A lone phenylalanine is the only aromatic residue in one helical patch of a bacterial GYD domain-containing protein. That patch was the target for a 63-residue minibinder, changed step by step by a script. All structures and binding effects here were computed, not measured.

Target sequence: MATYVILAKFTDQGIKTVKNTPKRAAQVAEMATGFGCKVTNVYWTLGEYDVVVTLDAPDDQSLCALGMAIGAQGNVHTQTLRAFTKDEIGAIVAKLP

Starting binder: SMSLSELLELFDRVFDRLMEAKRRLKKSGSDEDLARVRELRRRAKEIGRQMRRAIEEEAARNN

Computed backbone of the complex, before any changes:
Amino acid sequence: MATYVILAKFTDQGIKTVKNTPKRAAQVAEMATGFGCKVTNVYWTLGEYDVVVTLDAPDDQSLCALGMAIGAQGNVHTQTLRAFTKDEIGAIVAKLP
Amino acid sequence: SMSLSELLELFDRVFDRLMEAKRRLKKSGSDEDLARVRELRRRAKEIGRQMRRAIEEEAARNN
């Protein structure tokens, strides 16, 4: 399992029905299980992005497929980050000369 | 086989049923309501697997 962050901006469709955003987040979390993914946190954010989601996924392909399904709902545009935990980044930097 | 758009619509309907079942379980605490929630979760998970397959098949055809 690896850690990912999805950065989401509402589409025009998504913002017109923004009252549904907590339900949609719960729906995405449930959908993720069928892709082998687990949503760990959801935050609604100020600034450029509207929603930030953290997830665990078995691989890039599973996360990418989930991202396509989320995007196909038409409520958000997404950008995905492969993330490293504190322990993971610590192991990586320990290998530097 | 169902398209991704059709699967998303189906998932939306099953998810609504799941949310209602969860609300009933929260109120009742009954074994019957727990079983209904579990059944709907299994169905939602299977639809998610079908979505993944549909996406992968579409990607393969477009390569």

The phenylalanine is the target's F35. The binder's second helix lay across it and reached A65, M68 and A69, while its first helix covered the target from K23 to M31 and touched A72 and Q73.

The first step combined L8F, R49K and R52K. On the binder's first helix, L8 touched target A72 and Q73. On the second, R49 rested on G34, and R52 lay against F35, hydrogen bonding to its backbone. With these changes, the binder was predicted to bind more readily, and it became the working design. F8 added M31 and A69 to leucine's contacts, K49 stayed on G34, and K52 remained against F35 but moved its hydrogen bond to S62. The larger ring may have filled a hydrophobic gap, though the lysines could share the credit.

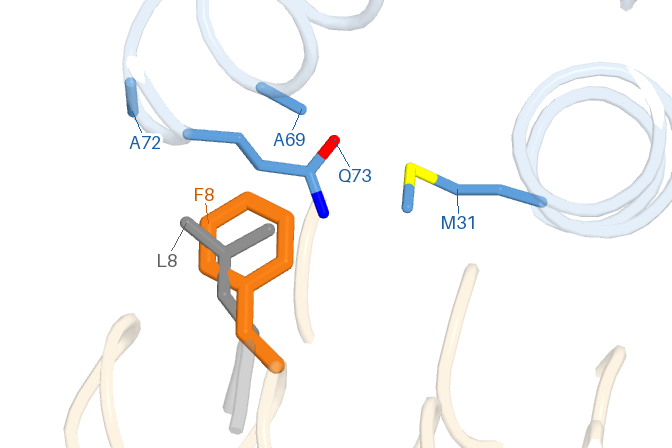
L8F beside target M31, A69, A72 and Q73, with the old side chain gray, the new one orange and target residues blue. Throughout, dashed lines are the polar contacts of just the one model drawn; the text goes by what most predictions agree on, which may be fewer bonds.

Next came L4G and F15W in the first helix. L4 only grazed target A72, whereas F15 lay across K23, A26, Q27 and E30. The modelled interface was far less stable, and the pair was dropped. G4 made no lasting contact, and W15 kept all of phenylalanine's partners, so the contacts explain little. Glycine may have loosened the helix, or tryptophan may have fitted awkwardly.

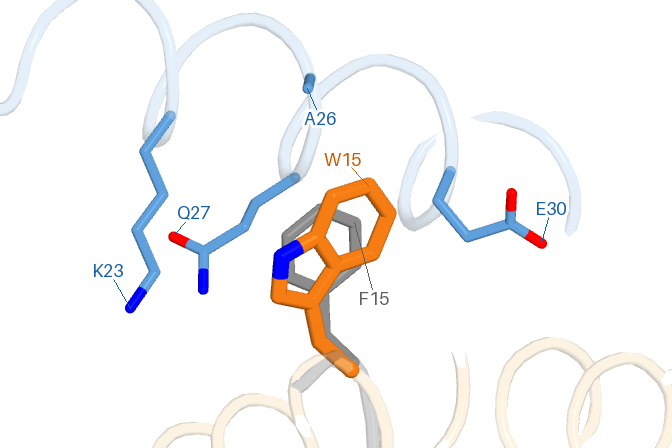
F15W against target K23, A26, Q27 and E30.

Step three paired D12G with M51K. D12 had hydrogen bonded to target Q27, and M51, on the second helix, had nestled against M31 and F35. The variant was predicted to bind far worse and could not be placed reliably on the target. Burying a charge among hydrophobic residues is probably costly, as is trading a hydrogen bond for a flexible glycine.

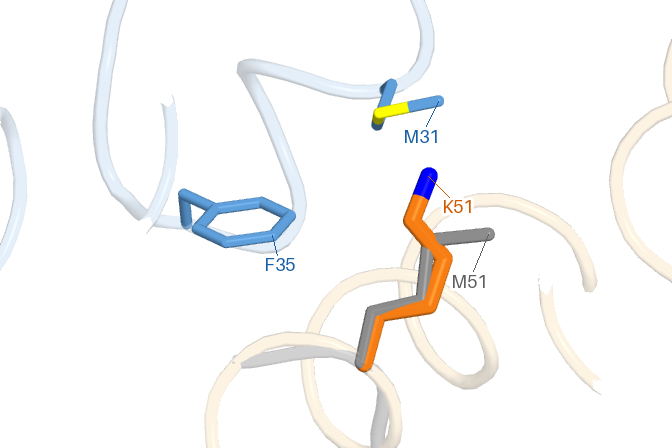
M51K, laid onto the earlier design's pose, near target M31 and F35.

F11W and F15M changed neighboring rings: F11 touched target Q27, E30 and M31, and F15 reached from K23 to E30. The binder was now expected to bind much less readily. W11 lost Q27, while M15 touched nothing but Q27. Binder F8 also left M31, D12 lost its hydrogen bond, and D16 lost its salt bridge to target K23, suggesting that the first helix had shifted.

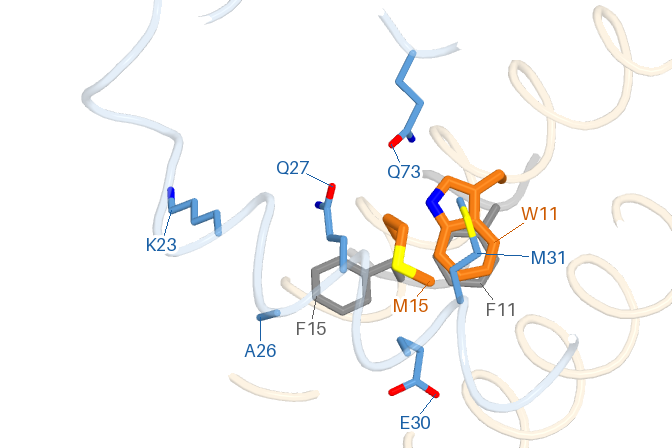
F11W and F15M with target K23, A26, Q27, E30, M31 and Q73.

Step five tried F8W and F15E, replacing the rings that lay by target M31 and A69 and by K23 and E30, respectively. The computed interface was far less stable, with no dependable binding arrangement. A glutamate at 15 would give up aromatic packing and might repel E30, although the bulkier W8 could also have contributed.

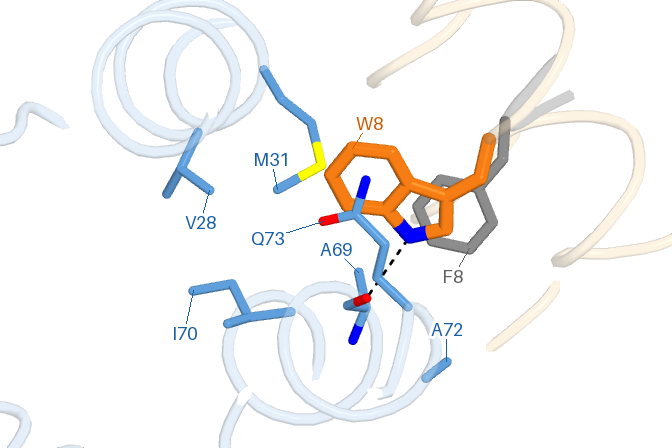
F8W among target V28, M31, A69, I70, A72 and Q73.

F15K and I55V followed. F15 covered the target's K23 to E30 stretch, and I55, on the second helix, sat among F35, A65, M68 and A69. This variant was predicted to bind far worse, and its position was uncertain. Lysine may be a poor substitute for a flat ring, particularly beside the positive K23, and valine may be too short for isoleucine's hydrophobic patch.

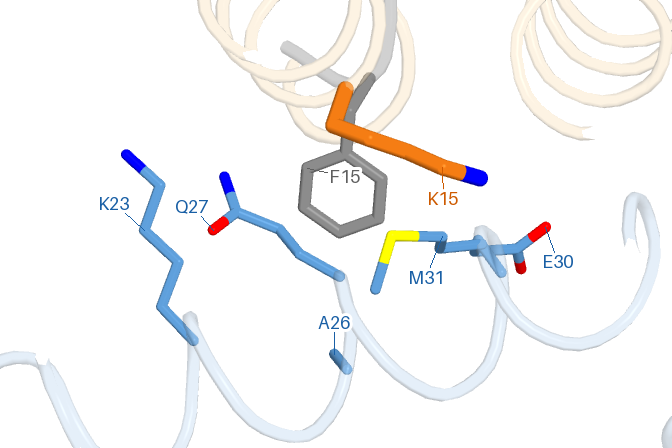
F15K near target K23, A26, Q27, E30 and M31.

Step seven brought F11A and A44K. F11 leaned on target Q27, E30 and M31, while A44 just brushed E30 from the second helix. Afterward, the binder was expected to bind much less readily, and no clear placement emerged. Removing the ring probably left a cavity, and lysine may have lacked room despite the opposite charge nearby.

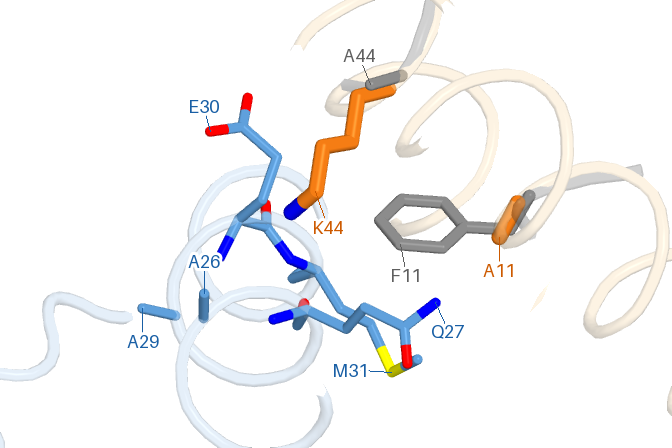
F11A and A44K, laid onto the earlier design's pose, with target A26, Q27, A29, E30 and M31.

L25H and E56L altered one position on each helix, neither in steady contact with the target. The modelled interface was more stable, and both changes joined the working design. H25 still made no lasting contact, but L56 settled against target Q61 and A65, and binder K52 gained a hydrogen bond to the F35 backbone. Leucine plausibly extended the hydrophobic surface beside I55, though it was not tested separately.

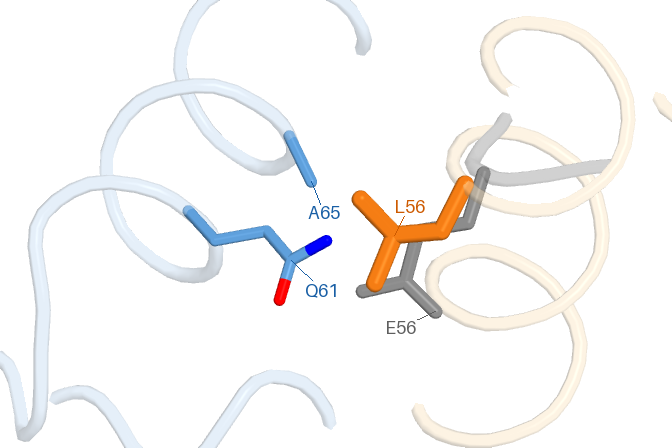
E56L beside target Q61 and A65.

Step nine combined D12S, K49N and I55M. D12 bonded to target Q27, K49 rested on G34, and I55 touched F35, A65, M68 and A69. The variant was predicted to bind far worse than the new working design. S12 and N49 fell out of contact, while M55 picked up C64 but lost F35 and A69. The shorter polar residues perhaps could not reach, and methionine may have missed isoleucine's branched fit.

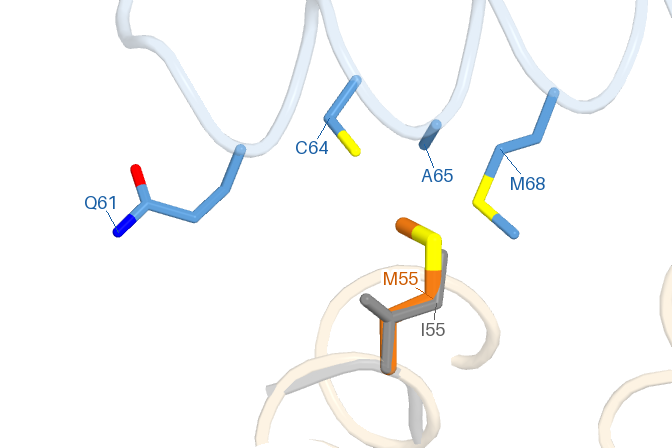
I55M, with the old binder laid onto the new pose, near target Q61, C64, A65 and M68.

Then came F11Y and K52L. F11 sat against target Q27, E30 and M31, and K52 hydrogen bonded to S62 and the F35 backbone. The resulting binder was expected to bind much less readily and had no trustworthy position. Leucine's side chain cannot make those bonds, and tyrosine's hydroxyl may have been buried without a partner.

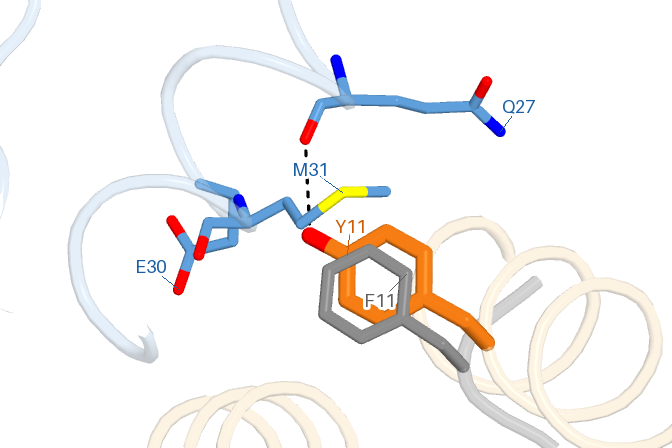
F11Y against target Q27, E30 and M31.

Step eleven made R41K and G48Q in the second helix. R41 formed a salt bridge with target E30, and G48 lightly touched G34 and F35. The computed interface was far less stable, its geometry unresolved. Lysine keeps the charge but lacks arginine's reach, and glutamine may have wedged apart helices that glycine let approach closely.

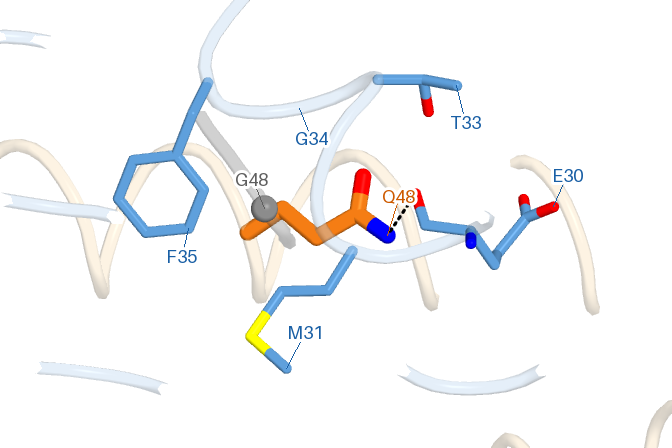
G48Q near target E30, M31, T33, G34 and F35.

F15L and K52M replaced the ring over target K23, A26, Q27 and E30 and the lysine bonded to F35 and S62. The variant was predicted to bind far worse, with no reliable fit. Leucine offers less surface than phenylalanine, and methionine lacks lysine's hydrogen-bonding amine, so either could have been responsible.

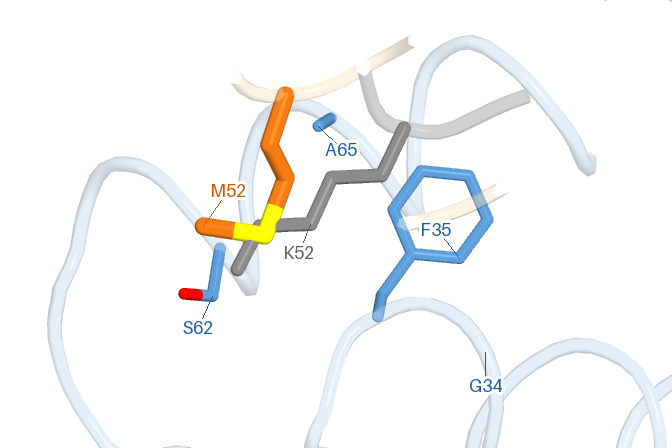
K52M beside target G34, F35, S62 and A65.

Step thirteen, A44H with G48M, enlarged two small residues that skimmed the target, A44 at E30 and G48 at G34 and F35. The binder was now expected to bind much less readily, and where it sat was unclear. As in steps seven and eleven, added bulk on this face of the second helix may have held the target away.

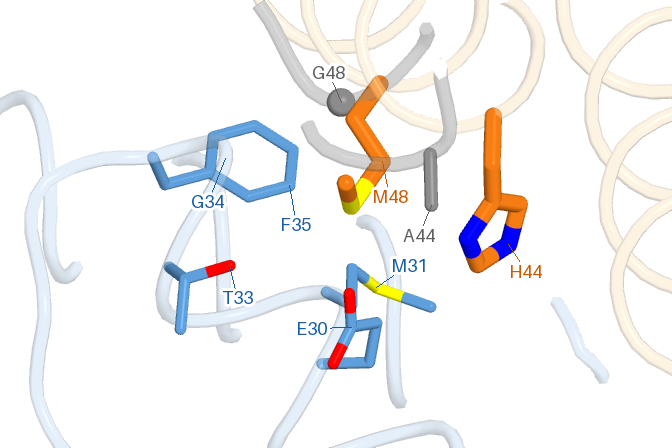
G48M and A44H with target E30, M31, T33, G34 and F35.

F8W returned alongside F15A. F8 touched target M31, A69, A72 and Q73, and F15 spanned K23 to E30. The modelled interface was far less stable. W8 gained a hydrogen bond to the A69 backbone but lost A72, and A15 reached only Q27. The lost packing probably outweighed anything the new bond offered.

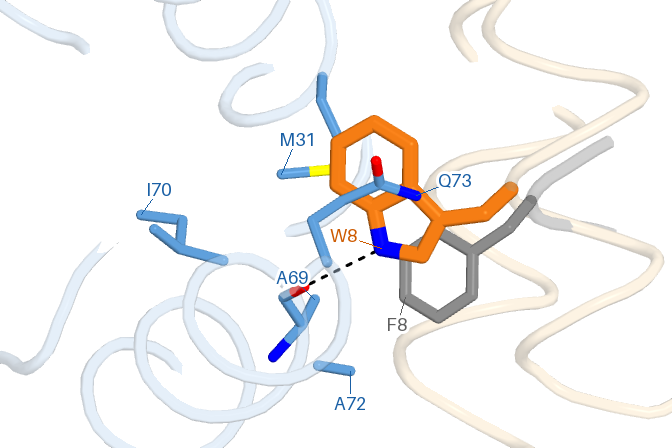
F8W with target M31, A69, I70, A72 and Q73.

Step fifteen joined F15L to K45W. F15 lay on target K23, A26, Q27 and E30, and K45, on the second helix, touched T33. The variant was predicted to bind far worse. W45 met T33 and G34 and bonded to the T33 backbone, but L15 kept only Q27 and E30. Binder F8 also lost M31, and F11 lost Q27 and E30, so the local gain seems to have come with a poorly seated first helix.

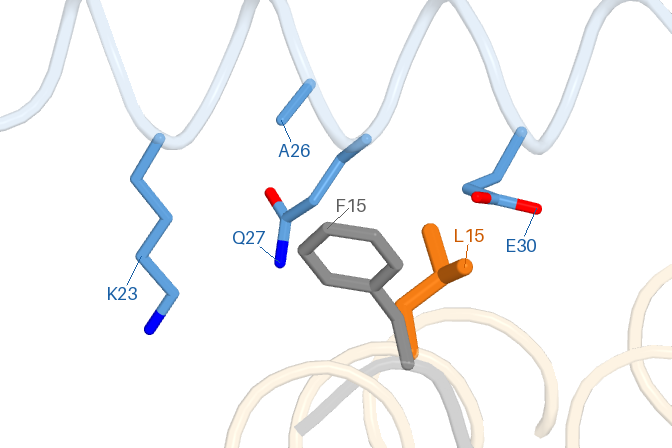
F15L against target K23, A26, Q27 and E30.

K49Q and L56I changed the lysine on target G34 and the leucine on Q61 and A65. The binder was expected to bind about as before, and the working design stayed unchanged. Q49 held on to G34, I56 kept only Q61, and binder K45 lost T33. These contacts apparently had some slack, and a charge at 49 seemed unnecessary.

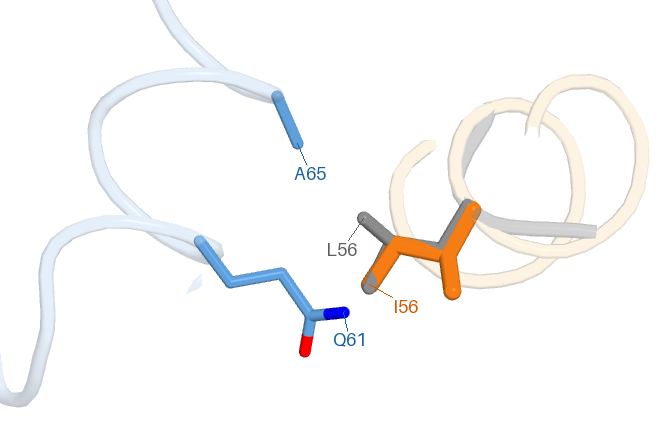
L56I beside target Q61 and A65.

The best design overall came from step eight and carried L8F, L25H, R49K, R52K and E56L. It was predicted to bind better than the start, with a confidently modelled interface.

Final binder: SMSLSELFELFDRVFDRLMEAKRRHKKSGSDEDLARVRELRRRAKEIGKQMKRAILEEAARNN

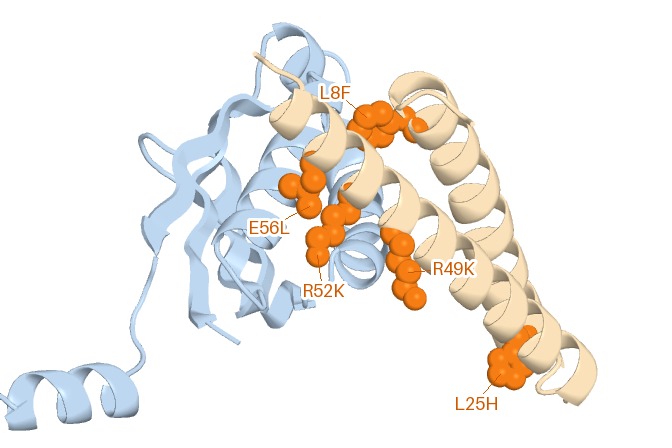
The final complex, with the target pale blue, the binder pale orange and side chains that differ from the start as orange spheres.

For this target, the predictions favor a row of phenylalanines on the binder's first helix: F8 between target M31 and A72, F11 over Q27, E30 and M31, and F15 along K23 to E30, flanked by binder L18 and M19. On the second helix they favor hydrophobic side chains, with M51 and I55 around target F35 and leucine or isoleucine at 56 reaching Q61. Polar partners border this core: binder D12 with target Q27, D16 with K23, R41 with E30, and K52 with S62 and the F35 backbone. Lysine or glutamine at 49 can cover G34.

The predictions argue against replacing binder F11 or F15, even with another aromatic, and against enlarging A44 or G48, putting a charge at 51, reshaping I55 or disturbing the polar pairs. Because changes always came in groups, the case is strongest for keeping F15, where many different replacements all accompanied large predicted losses.